Q: What surface does this binder cover?

A: A patch of bacterial ribosome-binding factor A where strands and neighbouring helices present both hydrophobic and charged side chains. No binder here has been made or tested; all structures and binding effects are predictions.

Q: The target sequence is: MERRKERLRELLKQEIANLILYHLKDPRLKEVVVTRIELSPDMKDMTVYYTTLTEGEEEKIQKALEQAKGFIRHQLMKSLDIKYVPNMRFKFDKELKQMERLWEKMS

The starting 70-residue minibinder is: MSEAERFIERLIRLVESPGASSEELEAELREAIRELRSSEEARRNPRARAEYLAGILQLMEELIERLEAQ

A model of the two together, with the target as the first chain:
């Protein structure tokens, strides 16, 4: 179980990141970096954490990602040859953004 | 494959290893931070830097979980 769940998480992260970067038309989505995926214990829900390369457009980026859910889900079912994709939610990764800011001060 | 992609893949394998102790994870976290600090790719490329930091954050979260389970 844990090995299968971890493999699914990796596949979902890689494919979602690829779709967002290369297959969505909104140019603001090119600033998105998918940082991690959390799957619920029953694997029915997933949270896709992301950060952005620049500040100031987080609300617009969040809305664009939510609007793209249907397309992303459809492509995942095809590319990963899976019959069920967990329900997808996008959440800004505040912890990573804080780490980036600290890293910039220390570099 | 970029340095950042290789870095993340290595950390994911480590975090998912059933045999890794909290001491091993802590040592790898220290080494991961040193690798980020020395990475020319991370210095020049904000996307690569975010990927490095994401891997480090995942390792920190796993270490914390294992320490809290003790």
């Amino acid at each position: 179980m844990e090995r299968r769940k971890e493999r699914l998480r990796e596949l979902l992260k890689q494919e979602i990141a690829n779709l967002i970067l290369y297959h969505l038309k909104d140019p603001r989505l090119k600033e998105v970096v998918v940082t991690r995926i959390e799957l619920s214990p029953d694997m029915k829900d997933m949270t896709v954490y992301y950060t952005t390369l620049t500040e100031g457009e987080e609300e617009k980026i969040q809305k664009a990602l939510e609007q793209a859910k249907g397309f992303i889900r459809h492509q995942l079912m095809k590319s990963l040859d899976i019959k069920y994709v967990p329900n997808m939610r996008f959440k800004f990764d505040k912890e990573l953004k804080q780490m980036e800011r600290l890293w910039e001060k220390m570099s | 494959m970029s340095e950042a992609e290789r870095f993340i893949e290595r950390l994911i394998r480590l975090v998912e290893s059933p045999g890794a102790s909290s001491e091993e994870l802590e040592a790898e976290l220290r080494e991961a931070i040193r690798e980020l600090r020395s990475s020319e790719e991370a210095r020049r490329n904000p996307r690569a830097r975010a990927e490095y930091l994401a891997g480090i954050l995942q390792l920190m979260e796993e270490l914390i979980e294992r320490l809290e389970a003790q």

The baseline is the best design so far, and mutations always refer to the binder. Take E to R at position 51 and L to Y at position 53, in helix 4. E51 grazes target V33, while binder L53 rests against target M99 and E100. Does this mutant gain or lose affinity?

A: It is predicted to lose affinity. No reliable pose emerges, so contacts cannot explain why.

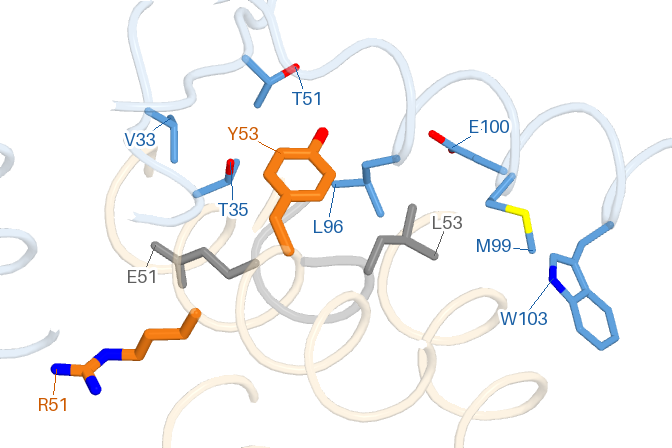
L to Y at position 53 and E to R at position 51, with old side chains gray, new ones orange, and target residues, including V33, M99 and E100, blue. Only one of the repeated predictions is pictured each time, with dashes for its possible hydrogen bonds; the description keeps to bonds found in a majority of the models.

Q: Next are E to N at position 16 and R to E at position 47. E16, in helix 1, sits near the target's acidic E6 and E10. R47, in helix 4, touches target L21 and V33 and hydrogen-bonds to the backbone of K30 and V32. Is predicted binding stronger?

A: No, it appears weaker, with no dependable pose. Glutamate cannot donate hydrogen bonds as arginine does, which may contribute.

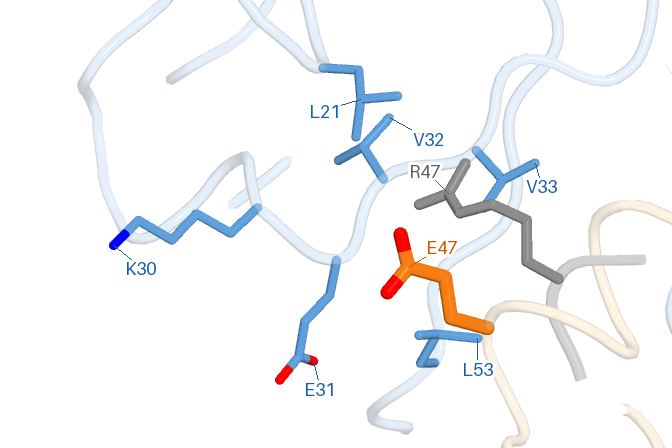
R to E at position 47, with target L21, K30, V32 and V33.

Q: Consider L to Y at position 36 and A to V at position 50. L36, in helix 2, contacts target W103; A50, in helix 4, contacts target V33. Stronger or weaker?

A: Weaker in the prediction, and the binder's placement is uncertain. Either larger side chain might fit poorly.

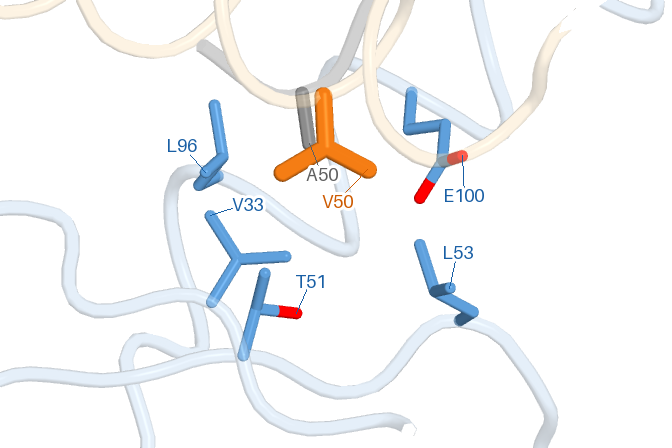
A to V at position 50, with target V33, T51 and E100.

Q: Returning to the acidic patch and backbone contacts, would E to N at position 16 with R to V at position 47 give me a better binder?

A: No, a worse one is predicted, without a trustworthy pose. Losing arginine's hydrogen bonds could explain both position 47 mutants, but they also share N16.

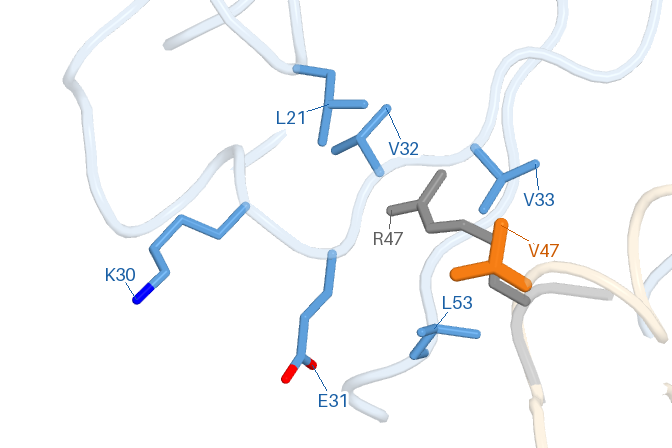
R to V at position 47, with target L21, K30, V32 and V33.

Q: In helix 2, I33 brushes target W103, which L36 also contacts. With I to Y at position 33 and L to K at position 36, would binding stay the same?

A: No, it is expected to decrease. The pose is unresolved, though lysine may cover tryptophan less well than leucine does.

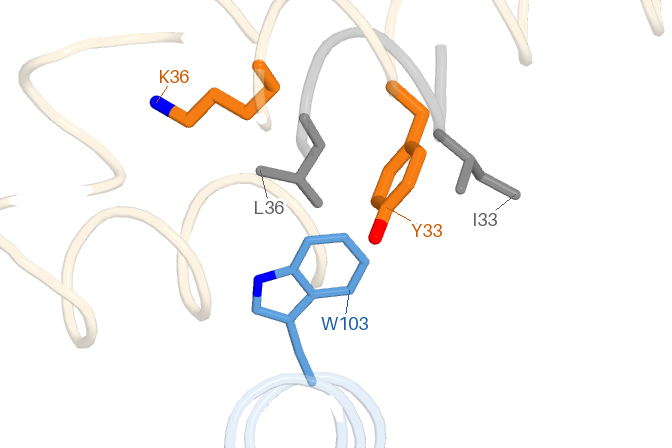
I to Y at position 33 and L to K at position 36, overlaid on the earlier pose beside target W103.

Q: Take R to E at position 37 and A to P at position 50. R37, in helix 2, leans on target W103, and A50 on target V33. Is affinity gained or lost?

A: The prediction is a loss, with no convincing pose. Proline may disturb helix 4, and glutamate may cover the tryptophan poorly.

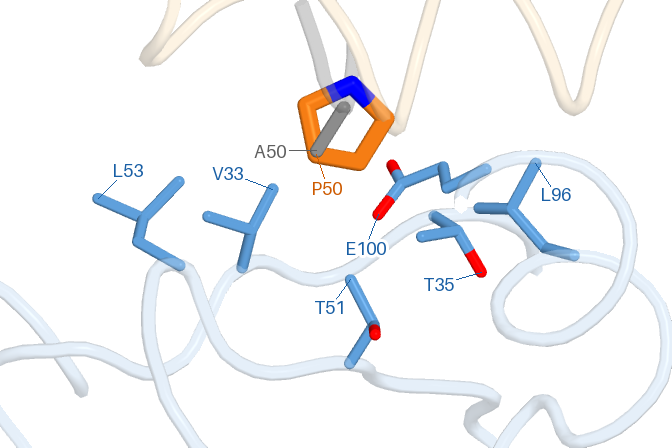
A to P at position 50, with target V33, T35 and T51.

Q: What about E to L at position 16, near target E6 and E10, and A to L at position 50, against target V33? Is predicted binding stronger?

A: Yes, it appears stronger, and this becomes the baseline. L16 touches target R7, while L50 reaches target V33, T51, L53 and E100. Relieved repulsion and fuller packing are both plausible reasons.

Elsewhere, binder Q58 gains a hydrogen bond to target E10, and binder E62 forms a salt bridge with target R9 but approaches the like-charged E6. Binder L53 and L57 lose contact with target M99 and E95, respectively.

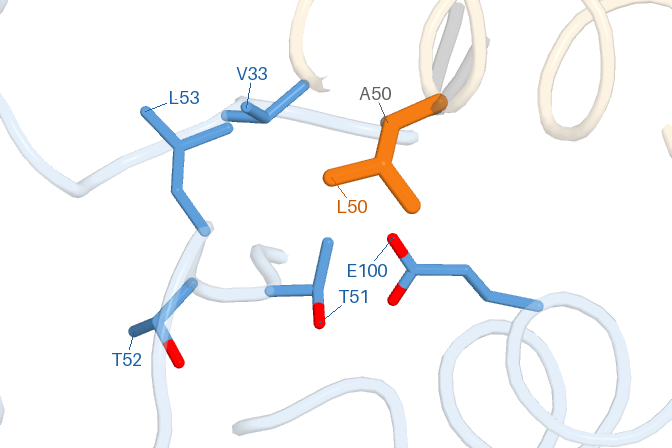
A to L at position 50, with target V33, T51, L53 and E100.

Q: Now S to T at position 21 and E to R at position 61. S21, in a loop, has no steady target contact; E61, in helix 4, now only skims target R36. Stronger or weaker?

A: Stronger, as modelled, so both carry forward. T21 makes no lasting contact. R61 forms a salt bridge with target E95 and lies against target R36 despite their like charges. The new bridge probably helps, although binder E62 loses its own to target R9.

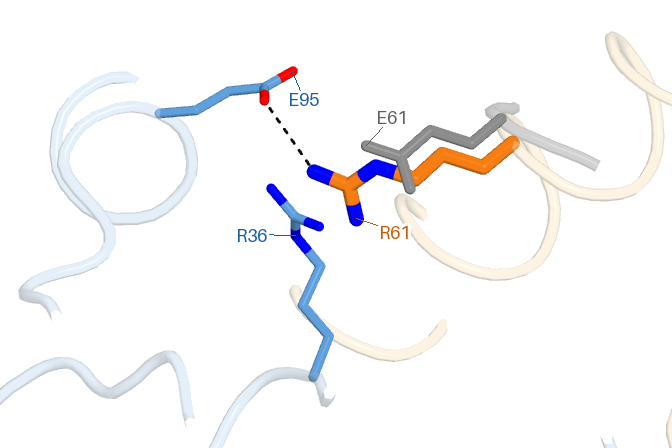
E to R at position 61, with target R36 and E95.

Q: Would E to P at position 23 with L to M at position 53 make a better binder? E23, in helix 2, lacks steady target contacts; binder L53 currently touches target M99, E100 and W103.

A: No, a worse one is predicted. M53 keeps those neighbours and P23 gains none, while binder L16 loses target R7. Proline might strain its helix, or flexible methionine might fit less snugly.

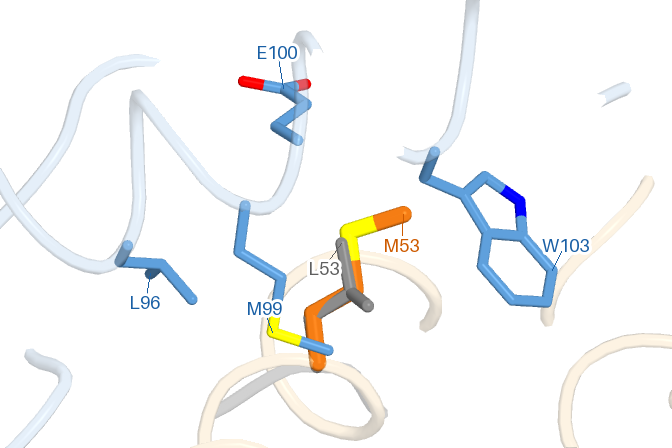
L to M at position 53, with target M99, E100 and W103.

Q: Suppose L to M at position 53 comes instead with Q to E at position 58, whose glutamine hydrogen-bonds from helix 4 to target E10. Would binding stay the same?

A: No, computed binding decreases. M53 retains leucine's partners, and E58 trades the hydrogen bond for a salt bridge with target R9. A negative charge near target E10 may be unfavorable, but methionine, shared with the previous mutant, is also suspect.

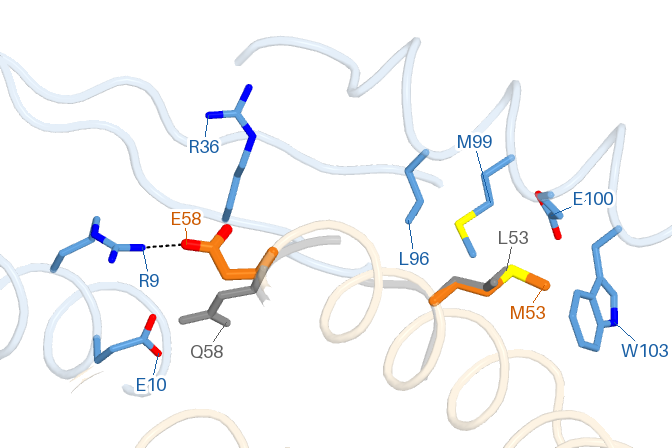
L to M at position 53 and Q to E at position 58, with target R9, E10, M99 and W103.

Q: Consider P to Q at position 18 and L to H at position 50. P18, in a loop, touches target R3; L50 meets target V33, T51 and E100. Does affinity rise or fall?

A: Predicted affinity falls sharply, leaving no reliable pose. Polar histidine may suit leucine's site poorly, or the loop may need proline's rigidity.

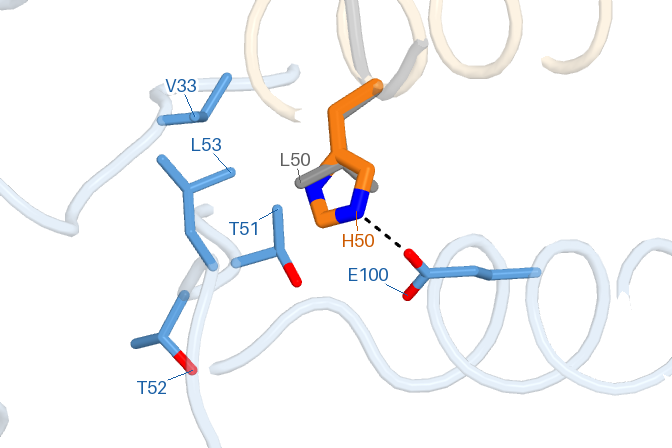
L to H at position 50, with target V33, T51 and E100.

Q: Take R to Y at position 47 and A to E at position 54. R47 holds the target backbone at K30 and V32; A54, in helix 4, sits against target T35 and L96. Is predicted binding stronger?

A: No, it appears far weaker, with placement uncertain. Tyrosine probably cannot reproduce arginine's hydrogen bonds, and glutamate may force charge into a tight space.

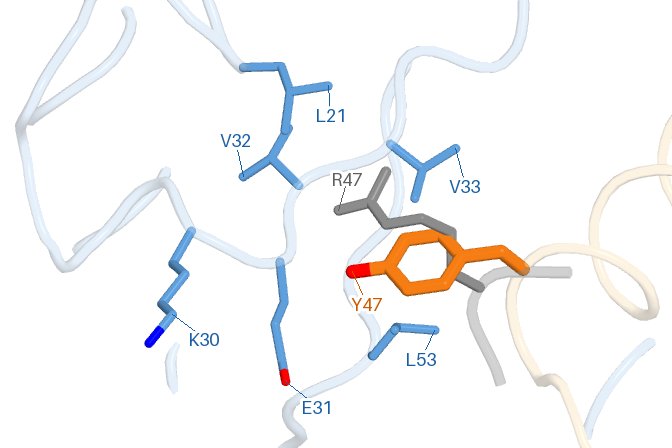
R to Y at position 47, with target L21, K30, V32 and V33.

Q: Now L to Y at position 50 and R to Y at position 61. L50 contacts target V33, T51 and E100, and R61 pairs with target E95. Stronger or weaker?

A: Much weaker, by prediction. Yet Y50 keeps those contacts, adds target L53 and L96, and hydrogen-bonds to target K97, E100 and the T52 backbone. Y61 touches target R36 and hydrogen-bonds to E95. Losing the salt bridge may matter, but the contacts do not readily explain so large a drop.

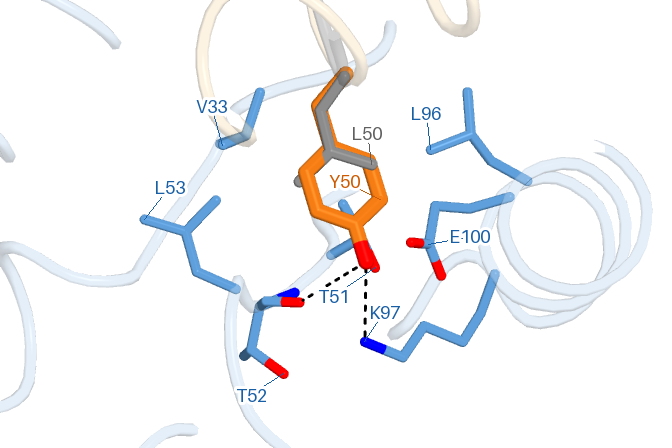
L to Y at position 50, with target V33, T52, K97 and E100.

Q: Would A to V at position 4 with P to K at position 46 give me a better binder? A4, in helix 1, has no steady target contact; P46, in helix 4, just grazes target L53.

A: Yes, a far better one is predicted, and it becomes the baseline. K46 lies against target L53, hydrogen-bonds to its backbone and forms a salt bridge with target E100. V4 makes no lasting contact, so lysine is the likelier contributor, though no mutant separates them.

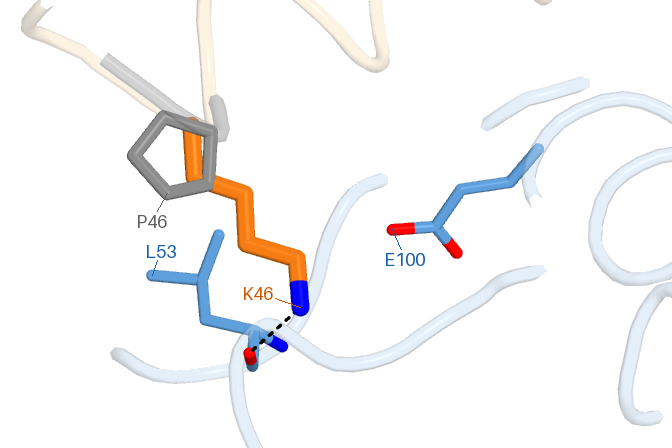
P to K at position 46, with target L53 and E100.

Q: Neither F7 nor L11, in binder helix 1, steadily touches the target. With F to Q at position 7 and L to V at position 11, would binding stay the same?

A: No, it is expected to decrease greatly. Neither new residue makes steady contact, but the pose shifts. The larger hydrophobic originals may support the binder's fold.

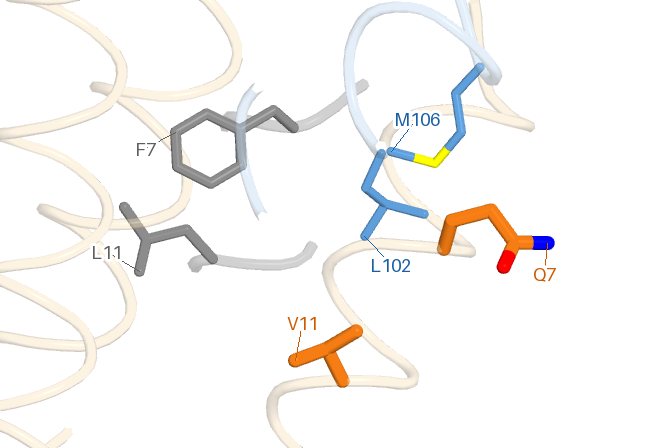
F to Q at position 7 and L to V at position 11, with the old binder overlaid on the new pose and target L102 and M106 shown.

Q: Take L to Y at position 36 and R to M at position 47. L36 contacts target W103, and R47 bonds to the target backbone. Is affinity gained or lost?

A: A large loss is predicted, without a dependable pose. Methionine lacks arginine's hydrogen-bond donors, though Y36 may also contribute.

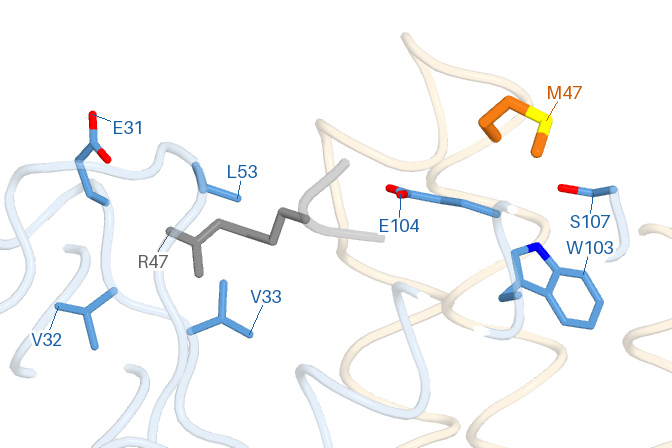
R to M at position 47, overlaid on the earlier pose, with target E31, V32 and V33.

Q: Which design comes out best overall?

A: The one carrying V4, L16, T21, K46, L50 and R61. It is predicted to bind far better than the start, with a confidently modelled interface: MSEVERFIERLIRLVLSPGATSEELEAELREAIRELRSSEEARRNKRARLEYLAGILQLMRELIERLEAQ

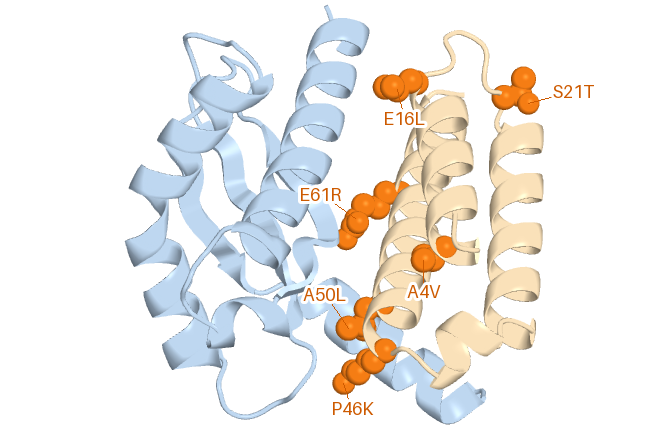
The whole final complex, with the target pale blue, the binder pale orange and side chains that differ from the start as orange spheres.

Q: What does this target want from a binder?

A: The predictions favor an interface carried by helix 4, with positive side chains: K46 for target E100, R47 for the target backbone at K30 and V32, and R61 for target E95. Between them, they favor leucines at positions 50 and 53, small A54 and neutral Q58. Binder L57 covers target L96 and M99, binder I33, L36 and R37 meet target W103, and uncharged L16 suits the area around target E6 and R7.

They disfavor replacing R47, putting histidine, tyrosine, valine or proline at position 50, and trimming binder F7 and L11. Because the mutations come in pairs, each single-position preference remains an inference.